# Tuning an antibody Fv against MurR, substitution by substitution

The target was the HTH-type transcriptional regulator MurR from Lysinibacillus, possibly just one domain of it.

Target sequence: MNLLDRMRDQFHSFTEKEQVIASYIIQRTSIQNENITVLAKELNTSPATITRFCKKVGCKSFIEMKMELERGAAIHKSLNNQRT

Starting Fv: VH: EVQLQQSGPELVQPGASVKISCKTSGYTFTRLIIHWVKQSHGKSLEWIGGIDPGSGKASYKQSFKDKATLTVDKSSSTAYMELNSLTSEDSAVYYCATSNHEYWGQGTLVTVSA VL: DILLTQSPAILSVSPGERVSFSCRASQSVHFFLHWFQQRINGSPRLLIEYATLSASGIPSRFSGSGSGTDFTLTINSVESEDIADYYCQQLLNKPYTFGSGTKLEIK

The two are predicted to dock like this:
């Protein structure tokens, strides 16, 4: 089960802030160029909150979450590059 | 290239069982859920259930819990759906699809003769 | 179960017209609403995922909007190849229900 499936399955159990974080991640094509501090500022939250979210969805860190999203994007990109 | 190749059409008698295969390629089999969808002739699509190939855990729409059984074979990257105790109401096209329903099999026509 | 109500059942338009398909959910599905095209004898084809995101390889004339309970698929200039049935599906709450579909006909 990939990261997006895990977020979908858990979405009802997320707090309102966790749903904002999940929505941002799901509706972006990539977050590879964002560091945790910039993302926390954009979402009006803390890096600690983002780290807790990553662990809640089964990633050890924000870096691991970005790597798992990149693997999903690479599969999608190799098959079709036209998604916006 | 992601592909989901389903087994061919089935013509079966009432009361029989059928097992439809969905062979996947072009991605790591355990990364995506496999969903199964029913479409009766001229009707909308109906979600039957889904299976996580990593754990083998399946979930079903309640009306299909006693009708369908979802399994996987990791060594062949193949998902299966078995339909039991077939009636004419089970005549339909059956699809497999990936987690976000981005990739679909070509469909398997099941016809239950009277 | 979350009921998805699609309207109208049939749209009949001329080439080049703008058309909109409606999908309404019986309770909020947030943005977990996807749109599919199905041509005669074909498998469903994902057009729009998560309410607004175009799937890979989908022509720019297709767009999606809405959130919560009210969703719209729009084709800004219909082409003859767009003759198909169109379905919405929610992927938030099991069972993952589909709408009843809207048939697009080209005059």
């Amino acid at each position: 089960m990939n990261l997006l499936d895990r977020m979908r399955d858990q979405f009802h159990s997320f707090t309102e802030k966790e749903q904002v974080i999940a929505s941002y991640i799901i509706q972006r094509t990539s977050i590879q160029n964002e560091n945790i501090t910039v993302l926390a500022k954009e979402l009006n939250t803390s890096p600690a909150t983002i780290t807790r979210f990553c662990k809640k969805v089964g990633c050890k860190s924000f870096i691991e979450m970005k790597m798992e999203l990149e693997r999903g994007a690479a599969i999608h990109k190799s098959l079709n590059n036209q998604r916006t | 290239e992601v592909q989901l190749q389903q087994s061919g059409p089935e013509l079966v008698q009432p009361g029989a069982s059928v097992k439809i295969s969905c062979k996947t390629s072009g991605y790591t089999f355990t990364r995506l859920i496999i969903h199964w969808v029913k479409q009766s002739h001229g009707k909308s699509l109906e979600w039957i259930g889904g299976i996580d190939p990593g754990s083998g855990k399946a979930s079903y729409k309640q009306s299909f819990k006693d009708k369908a059984t979802l399994t996987v074979d990791k060594s062949s990257s193949t998902a299966y759906m078995e339909l039991n105790s077939l009636t004419s109401e089970d005549s339909a096209v059956y699809y497999c699809a990936t987690s976000n329903h981005e990739y679909w099999g070509q469909g398997t026509l099941v016809t239950v003769s009277a | 179960d979350i009921l998805l109500t699609q309207s109208p059942a049939i749209l009949s338009v001329s080439p080049g017209e703008r058309v909109s398909f409606s999908c309404r959910a019986s309770q909020s599905v947030h943005f977990f609403l996807h749109w599919f095209q199905q041509r005669i004898n074909g498998s469903p084809r994902l057009l729009i995922e998560y309410a607004t995101l175009s799937a890979s390889g989908i022509p720019s004339r297709f767009s999606g909007s809405g959130s919560g309970t009210d969703f719209t698929l729009t084709i800004n200039s219909v082409e003859s190849e767009d003759i198909a049935d169109y379905y919405c599906q929610q992927l938030l709450n099991k069972p993952y229900t589909f709408g009843s579909g809207t048939k697009l006909e080209i005059k």

All structures and binding effects here are model predictions, and experiments might show something different. Residues are numbered sequentially along each chain, with H: and L: marking the antibody's heavy and light chains and no prefix marking the target.

## Trial 1: L:His30→Lys

In silico, L:His30→Lys sharply lowered affinity for the target. The histidine, in CDR-L1, had packed against Phe11, whereas the lysine variant could not be placed on MurR with any confidence. A flexible, positively charged chain may be a poor partner for that aromatic ring, though without a reliable structure this is only an inference. The starting design remained the incumbent.

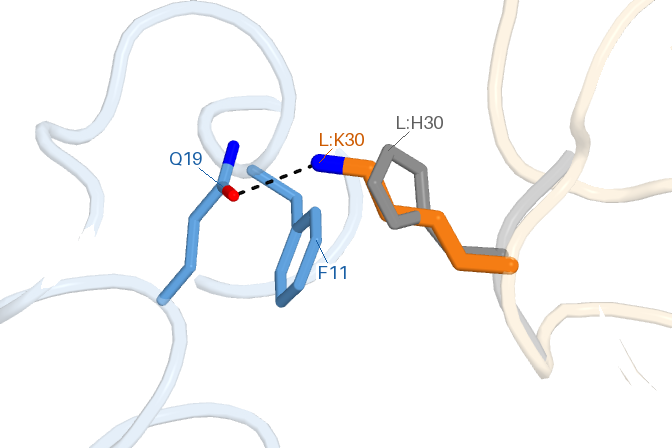
L:His30→Lys beside Phe11 and Gln19, with the old side chain in gray, the new one in orange and target residues in blue. Throughout, dashed lines are the polar contacts of just the one model drawn; the discussion ignores those that don't recur across predictions.

## Trial 2: H:Glu102→Thr + H:Tyr103→Glu + L:Lys94→Arg

With H:Glu102→Thr + H:Tyr103→Glu + L:Lys94→Arg, the modelled complex seemed far more loosely bound. In CDR-H3, H:Glu102 had hydrogen-bonded to His76 and H:Tyr103 had rested on Leu79, while L:Lys94 had no lasting contact. The variant gave no trustworthy binding mode and was dropped. A carboxylate beside a leucine is an unpromising match, but no single substitution could be blamed.

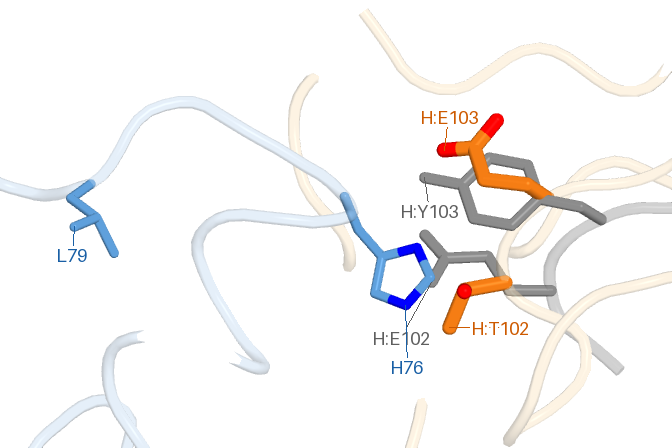
H:Tyr103→Glu and H:Glu102→Thr, shown with His76 and Leu79.

## Trial 3: L:Ser54→Gly

Predicted affinity following L:Ser54→Gly turned out essentially unchanged. This CDR-L2 serine had no consistent contact with MurR, and the glycine only grazed Gln82, so there was apparently little to lose or gain. The serine stayed.

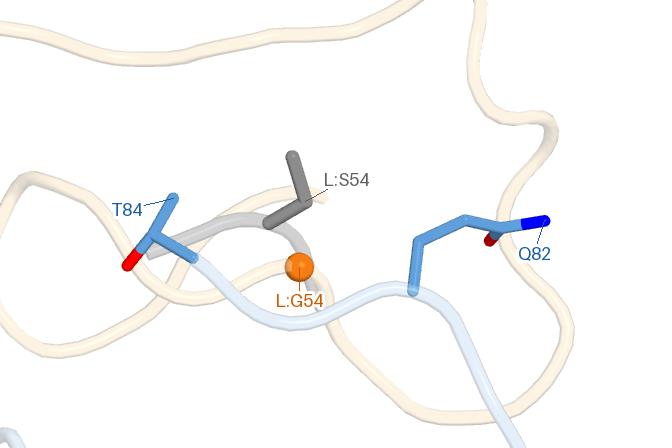
L:Ser54→Gly near Gln82 and Thr84.

## Trial 4: L:Phe31→Leu

As for L:Phe31→Leu, computed binding improved, and the variant became the incumbent. The CDR-L1 phenylalanine had packed against Phe11, Ser23, Ile26 and Gln27. Leucine gave up Phe11 but held the rest, and hydrogen bonds appeared from H:Asn100 to Arg8 and from L:Thr52 to Gln27. The smaller hydrophobic side chain may have let neighbouring loops settle closer to the target.

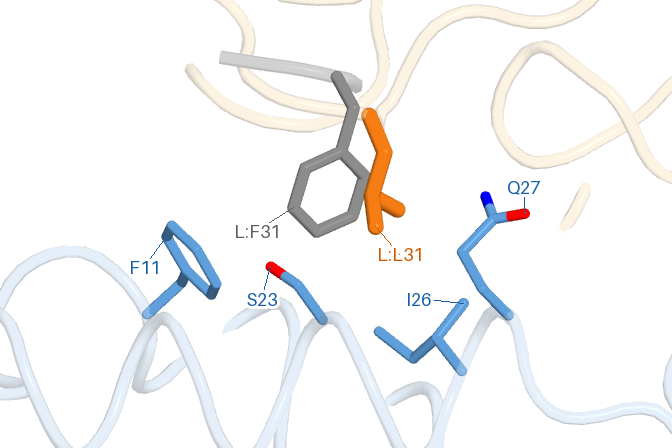
L:Phe31→Leu among Phe11, Ser23, Ile26 and Gln27.

## Trial 5: L:Leu91→Asp

If L:Leu91→Asp were made, the model suggested, binding would probably be strengthened. In the incumbent, this CDR-L3 leucine only brushed Arg8. Aspartate packed against the arginine and formed a salt bridge with it, although the hydrogen bond from H:Asn100 to Arg8 disappeared. Giving the positive charge a negative partner likely outweighed that loss. The aspartate was carried forward alongside L:Leu31.

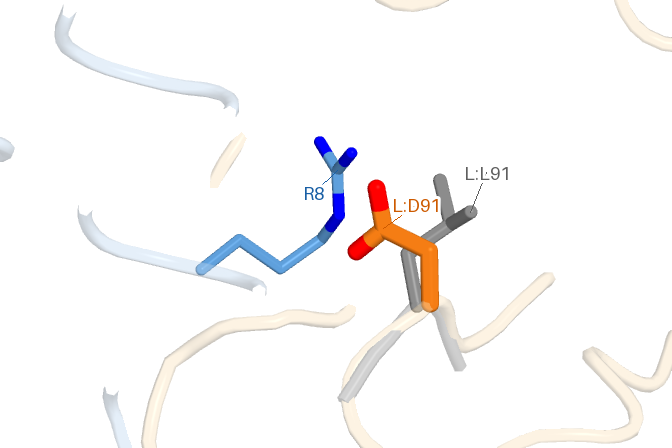
L:Leu91→Asp next to Arg8.

## Trial 6: L:Ser56→Pro

For the L:Ser56→Pro variant, predicted binding stayed about level. The CDR-L2 serine had lightly touched His76 and Lys77, and the proline ring packed against Lys77. That extra contact brought no clear benefit, so the incumbent stood.

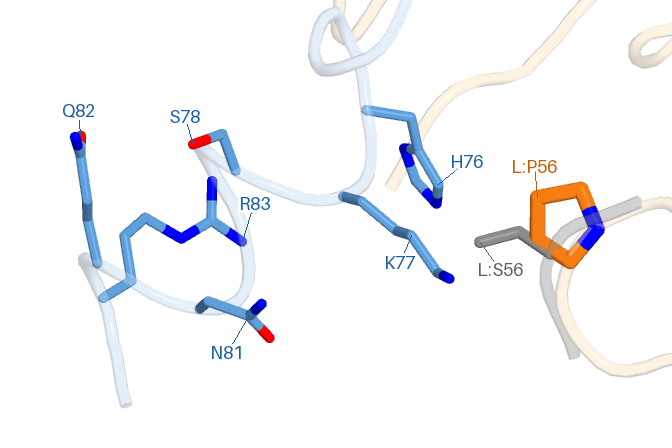
L:Ser56→Pro with His76, Lys77, Ser78, Asn81, Gln82 and Arg83.

## Trial 7: H:Arg31→Tyr + H:Tyr103→Met + L:His30→Tyr

In silico, H:Arg31→Tyr + H:Tyr103→Met + L:His30→Tyr raised affinity, and all three entered the incumbent. In CDR-H1, H:Arg31 had packed against Ile75 and Arg71, putting positive charges side by side. Tyrosine preserved that packing and a backbone hydrogen bond with Asn2, added packing on Asn2 and Gly72, and hydrogen-bonded to the Gly72 backbone.

H:Met103 lay against Leu79, giving up the old tyrosine's packing and hydrogen bond at Ile75, while L:Tyr30 took over the histidine's place on Phe11. Elsewhere, H:Glu1 and H:Val2 reached Gln82 and H:Glu102 packed on Leu79, but H:Leu32 left Ile75. Relief of charge repulsion at Arg71 plausibly helped, yet the gain belonged to the set as a whole.

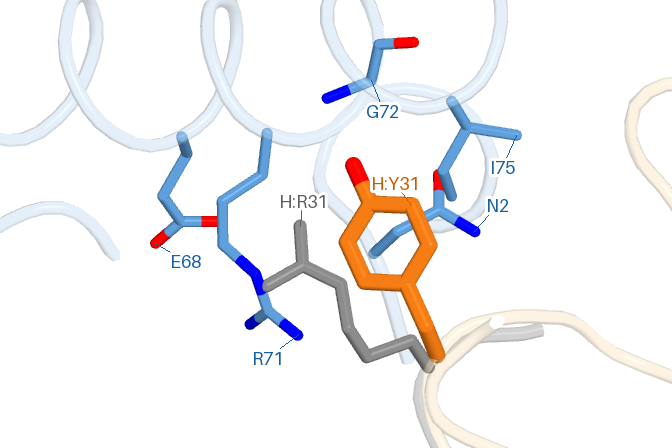
H:Arg31→Tyr with Asn2, Glu68, Arg71, Gly72 and Ile75.

## Trial 8: H:Met103→Val

With H:Met103→Val, the predicted complex seemed more loosely bound. Methionine had reached Leu79, but the short, branched valine made no stable contact. H:Glu102 also lost its salt bridge and backbone hydrogen bond with Arg83, and L:Ser56 lost a hydrogen bond to His76. Hydrophobicity alone was apparently not enough here without the length to reach the target. Methionine was retained.

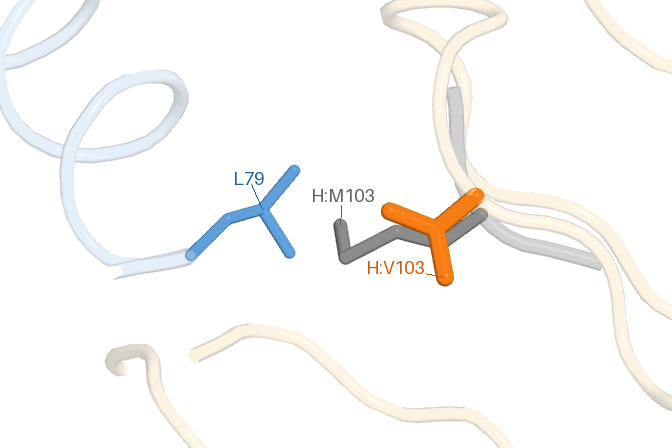
H:Met103→Val beside Leu79.

## Trial 9: H:Tyr31→Arg + H:Ile33→Thr + H:Glu102→Gly

Computed affinity following H:Tyr31→Arg + H:Ile33→Thr + H:Glu102→Gly came out lower, and the set was discarded. Arginine brought a like charge back beside Arg71 and lost the ring's contacts with Gly72 and Ile75. Threonine only skimmed Met1 and Asp5, where isoleucine had packed. Glycine forfeited the glutamate's bonds to His76 and Arg83 and its packing on Leu79.

L:Ser56 also let go of His76 and Leu79. New contacts, including a hydrogen bond from L:Glu49 to His76, evidently did not compensate. Any of the three substitutions could have contributed.

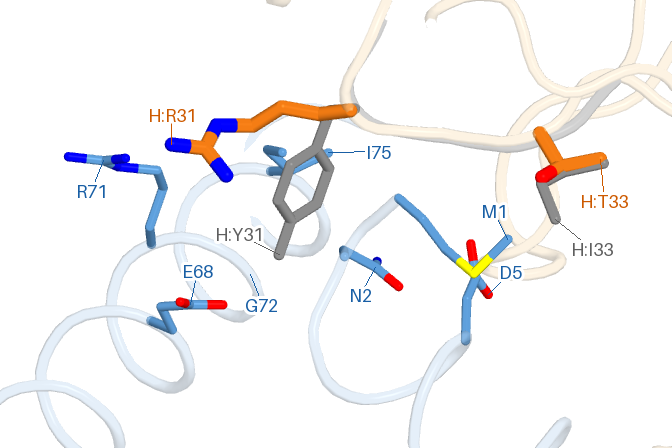
H:Tyr31→Arg and H:Ile33→Thr with Met1, Asn2, Asp5, Glu68, Arg71, Gly72 and Ile75.

## Trial 10: H:Tyr31→Phe

When it came to H:Tyr31→Phe, predicted binding was largely unaffected. Phenylalanine packed on Asn2, Arg71, Gly72 and Ile75 just as tyrosine had. The hydrogen bond to the Gly72 backbone vanished, while L:Ser56 picked up a backbone hydrogen bond with Arg83. The ring therefore seemed to matter more than its hydroxyl. The incumbent kept tyrosine.

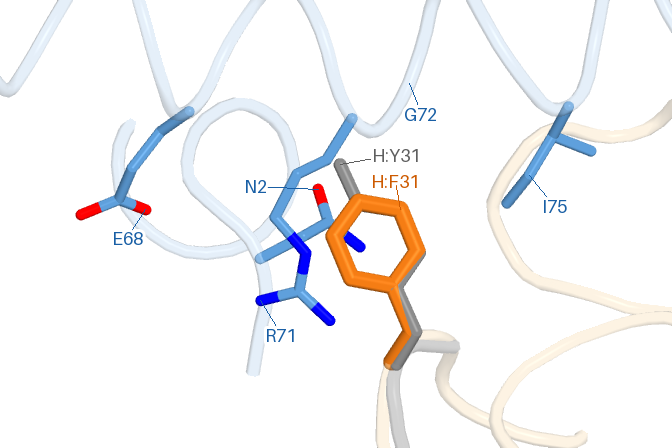
H:Tyr31→Phe with Asn2, Glu68, Arg71, Gly72 and Ile75.

## Trial 11: H:Asp52→Asn

If H:Asp52→Asn were made, binding would be expected to stay much the same. Both side chains at this CDR-H2 position made only glancing contact with Met1, suggesting that the negative charge did little for the interface. The substitution was not adopted.

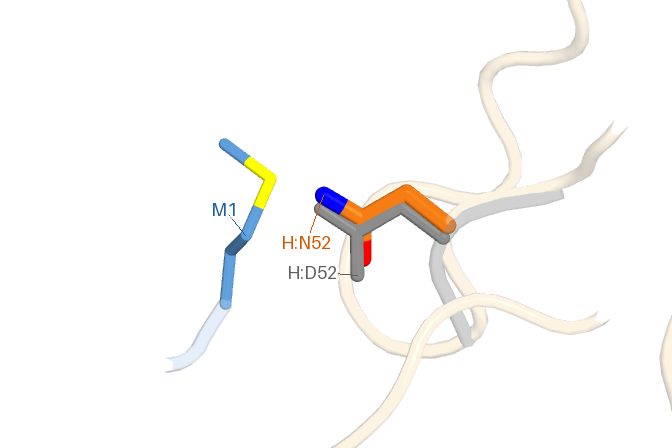
H:Asp52→Asn near Met1.

## Trial 12: L:Tyr50→Phe

For the L:Tyr50→Phe variant, modelled binding persisted about unchanged. Removing this CDR-L2 hydroxyl cost a hydrogen bond to Arg8, but the packing on Ile26 and the backbone hydrogen bond with Gln27 survived. With L:Asp91 already pairing with Arg8, the hydroxyl may have been dispensable. Tyrosine stayed in place.

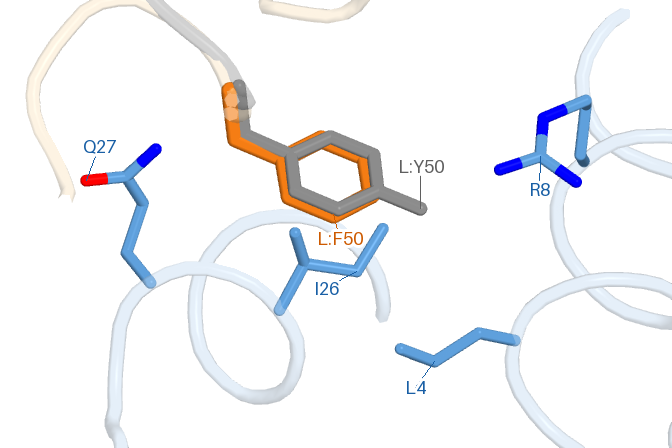
L:Tyr50→Phe with Leu4, Arg8, Ile26 and Gln27.

## Trial 13: H:Asp52→Leu + L:Phe32→Tyr + L:Asn93→Asp

In silico, H:Asp52→Leu + L:Phe32→Tyr + L:Asn93→Asp lowered affinity drastically, and the incumbent held. H:Asp52 had hardly met Met1, L:Phe32 had nestled against Arg8, Phe11 and Ile26, and L:Asn93 had hydrogen-bonded to His12. No dependable complex emerged for the variant. An added hydroxyl might have crowded the site around L:Phe32, or a new charge might have disturbed the His12 contact, but the cause remained unresolved.

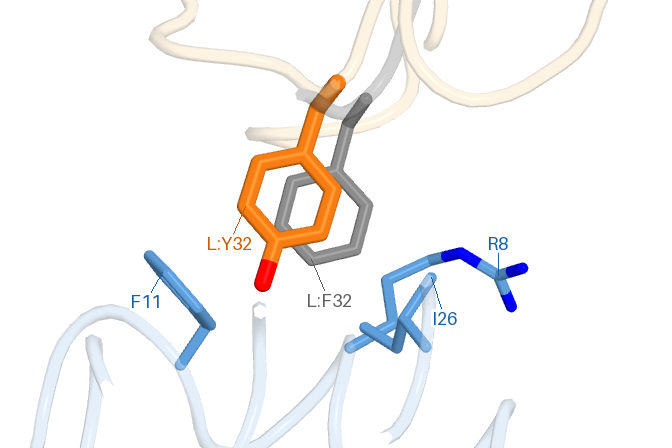
L:Phe32→Tyr laid onto the incumbent's pose, with Arg8, Phe11 and Ile26.

## Trial 14: H:Glu102→Trp + H:Met103→Phe + L:Tyr30→Asp

With H:Glu102→Trp + H:Met103→Phe + L:Tyr30→Asp, the computed complex seemed less tightly bound. Tryptophan found no lasting contact to replace the glutamate's hold on His76, Leu79 and Arg83. Phenylalanine still packed on Leu79, and aspartate stayed against Phe11 while adding a hydrogen bond to Ser23.

H:Asn100 gained contacts with Asn2, Leu4 and Asp5, but L:Ser56 lost His76 and Leu79. Losing the glutamate was a plausible cause, though it was never tested alone. None of these substitutions was kept.

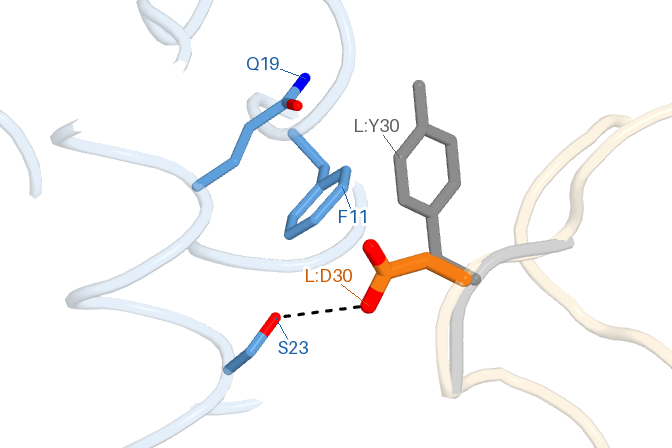
L:Tyr30→Asp with Phe11, Gln19 and Ser23.

## Trial 15: L:Leu92→Ala

Predicted affinity following L:Leu92→Ala turned out about the same. The CDR-L3 leucine had packed on Phe11 and His12, whereas alanine made no persistent contact, and L:Asp91 lost its backbone hydrogen bond with Arg8. The contacts did not explain why these losses cost so little. Leucine was retained.

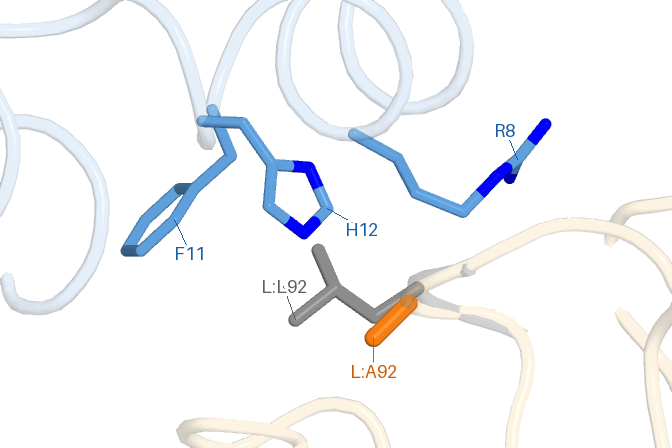
L:Leu92→Ala with Arg8, Phe11 and His12.

## The final design

The best design was the incumbent from trial 7, carrying H:Arg31→Tyr + H:Tyr103→Met + L:His30→Tyr + L:Phe31→Leu + L:Leu91→Asp. It was predicted to bind far better than the starting Fv, with a confidently modelled interface.

Final Fv: VH: EVQLQQSGPELVQPGASVKISCKTSGYTFTYLIIHWVKQSHGKSLEWIGGIDPGSGKASYKQSFKDKATLTVDKSSSTAYMELNSLTSEDSAVYYCATSNHEMWGQGTLVTVSA VL: DILLTQSPAILSVSPGERVSFSCRASQSVYLFLHWFQQRINGSPRLLIEYATLSASGIPSRFSGSGSGTDFTLTINSVESEDIADYYCQQDLNKPYTFGSGTKLEIK

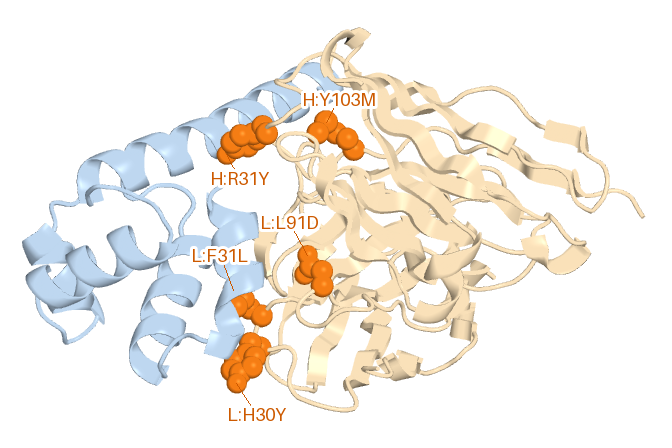
The whole final complex, with the target in pale blue, the binder in pale orange and side chains that differ from the start as orange spheres.

## What MurR wants from a binder

The clearest preferences came from single substitutions. The predictions favored an acidic L:Asp91 opposite Arg8, leucine over phenylalanine at L:31 against Ser23, Ile26 and Gln27, and a hydrophobic side chain at H:103 long enough to reach Leu79, such as methionine.

They also favored an uncharged aromatic ring at H:31 against Arg71, Gly72 and Ile75, with tyrosine and phenylalanine about equal, although the advantage over arginine was seen only in combinations. Similarly indirect evidence supported keeping H:Glu102 for His76 and Arg83, H:Ile33 for Met1 and Asp5, L:Phe32 for Arg8, Phe11 and Ile26, and L:Asn93 for His12. Histidine or tyrosine at L:30 could cover Phe11.

The substitutions tried singly at H:52, L:50, L:54, L:56 and L:92 made little predicted difference. The predictions argued against lysine at L:30, valine at H:103 and, more tentatively, a positive charge facing Arg71.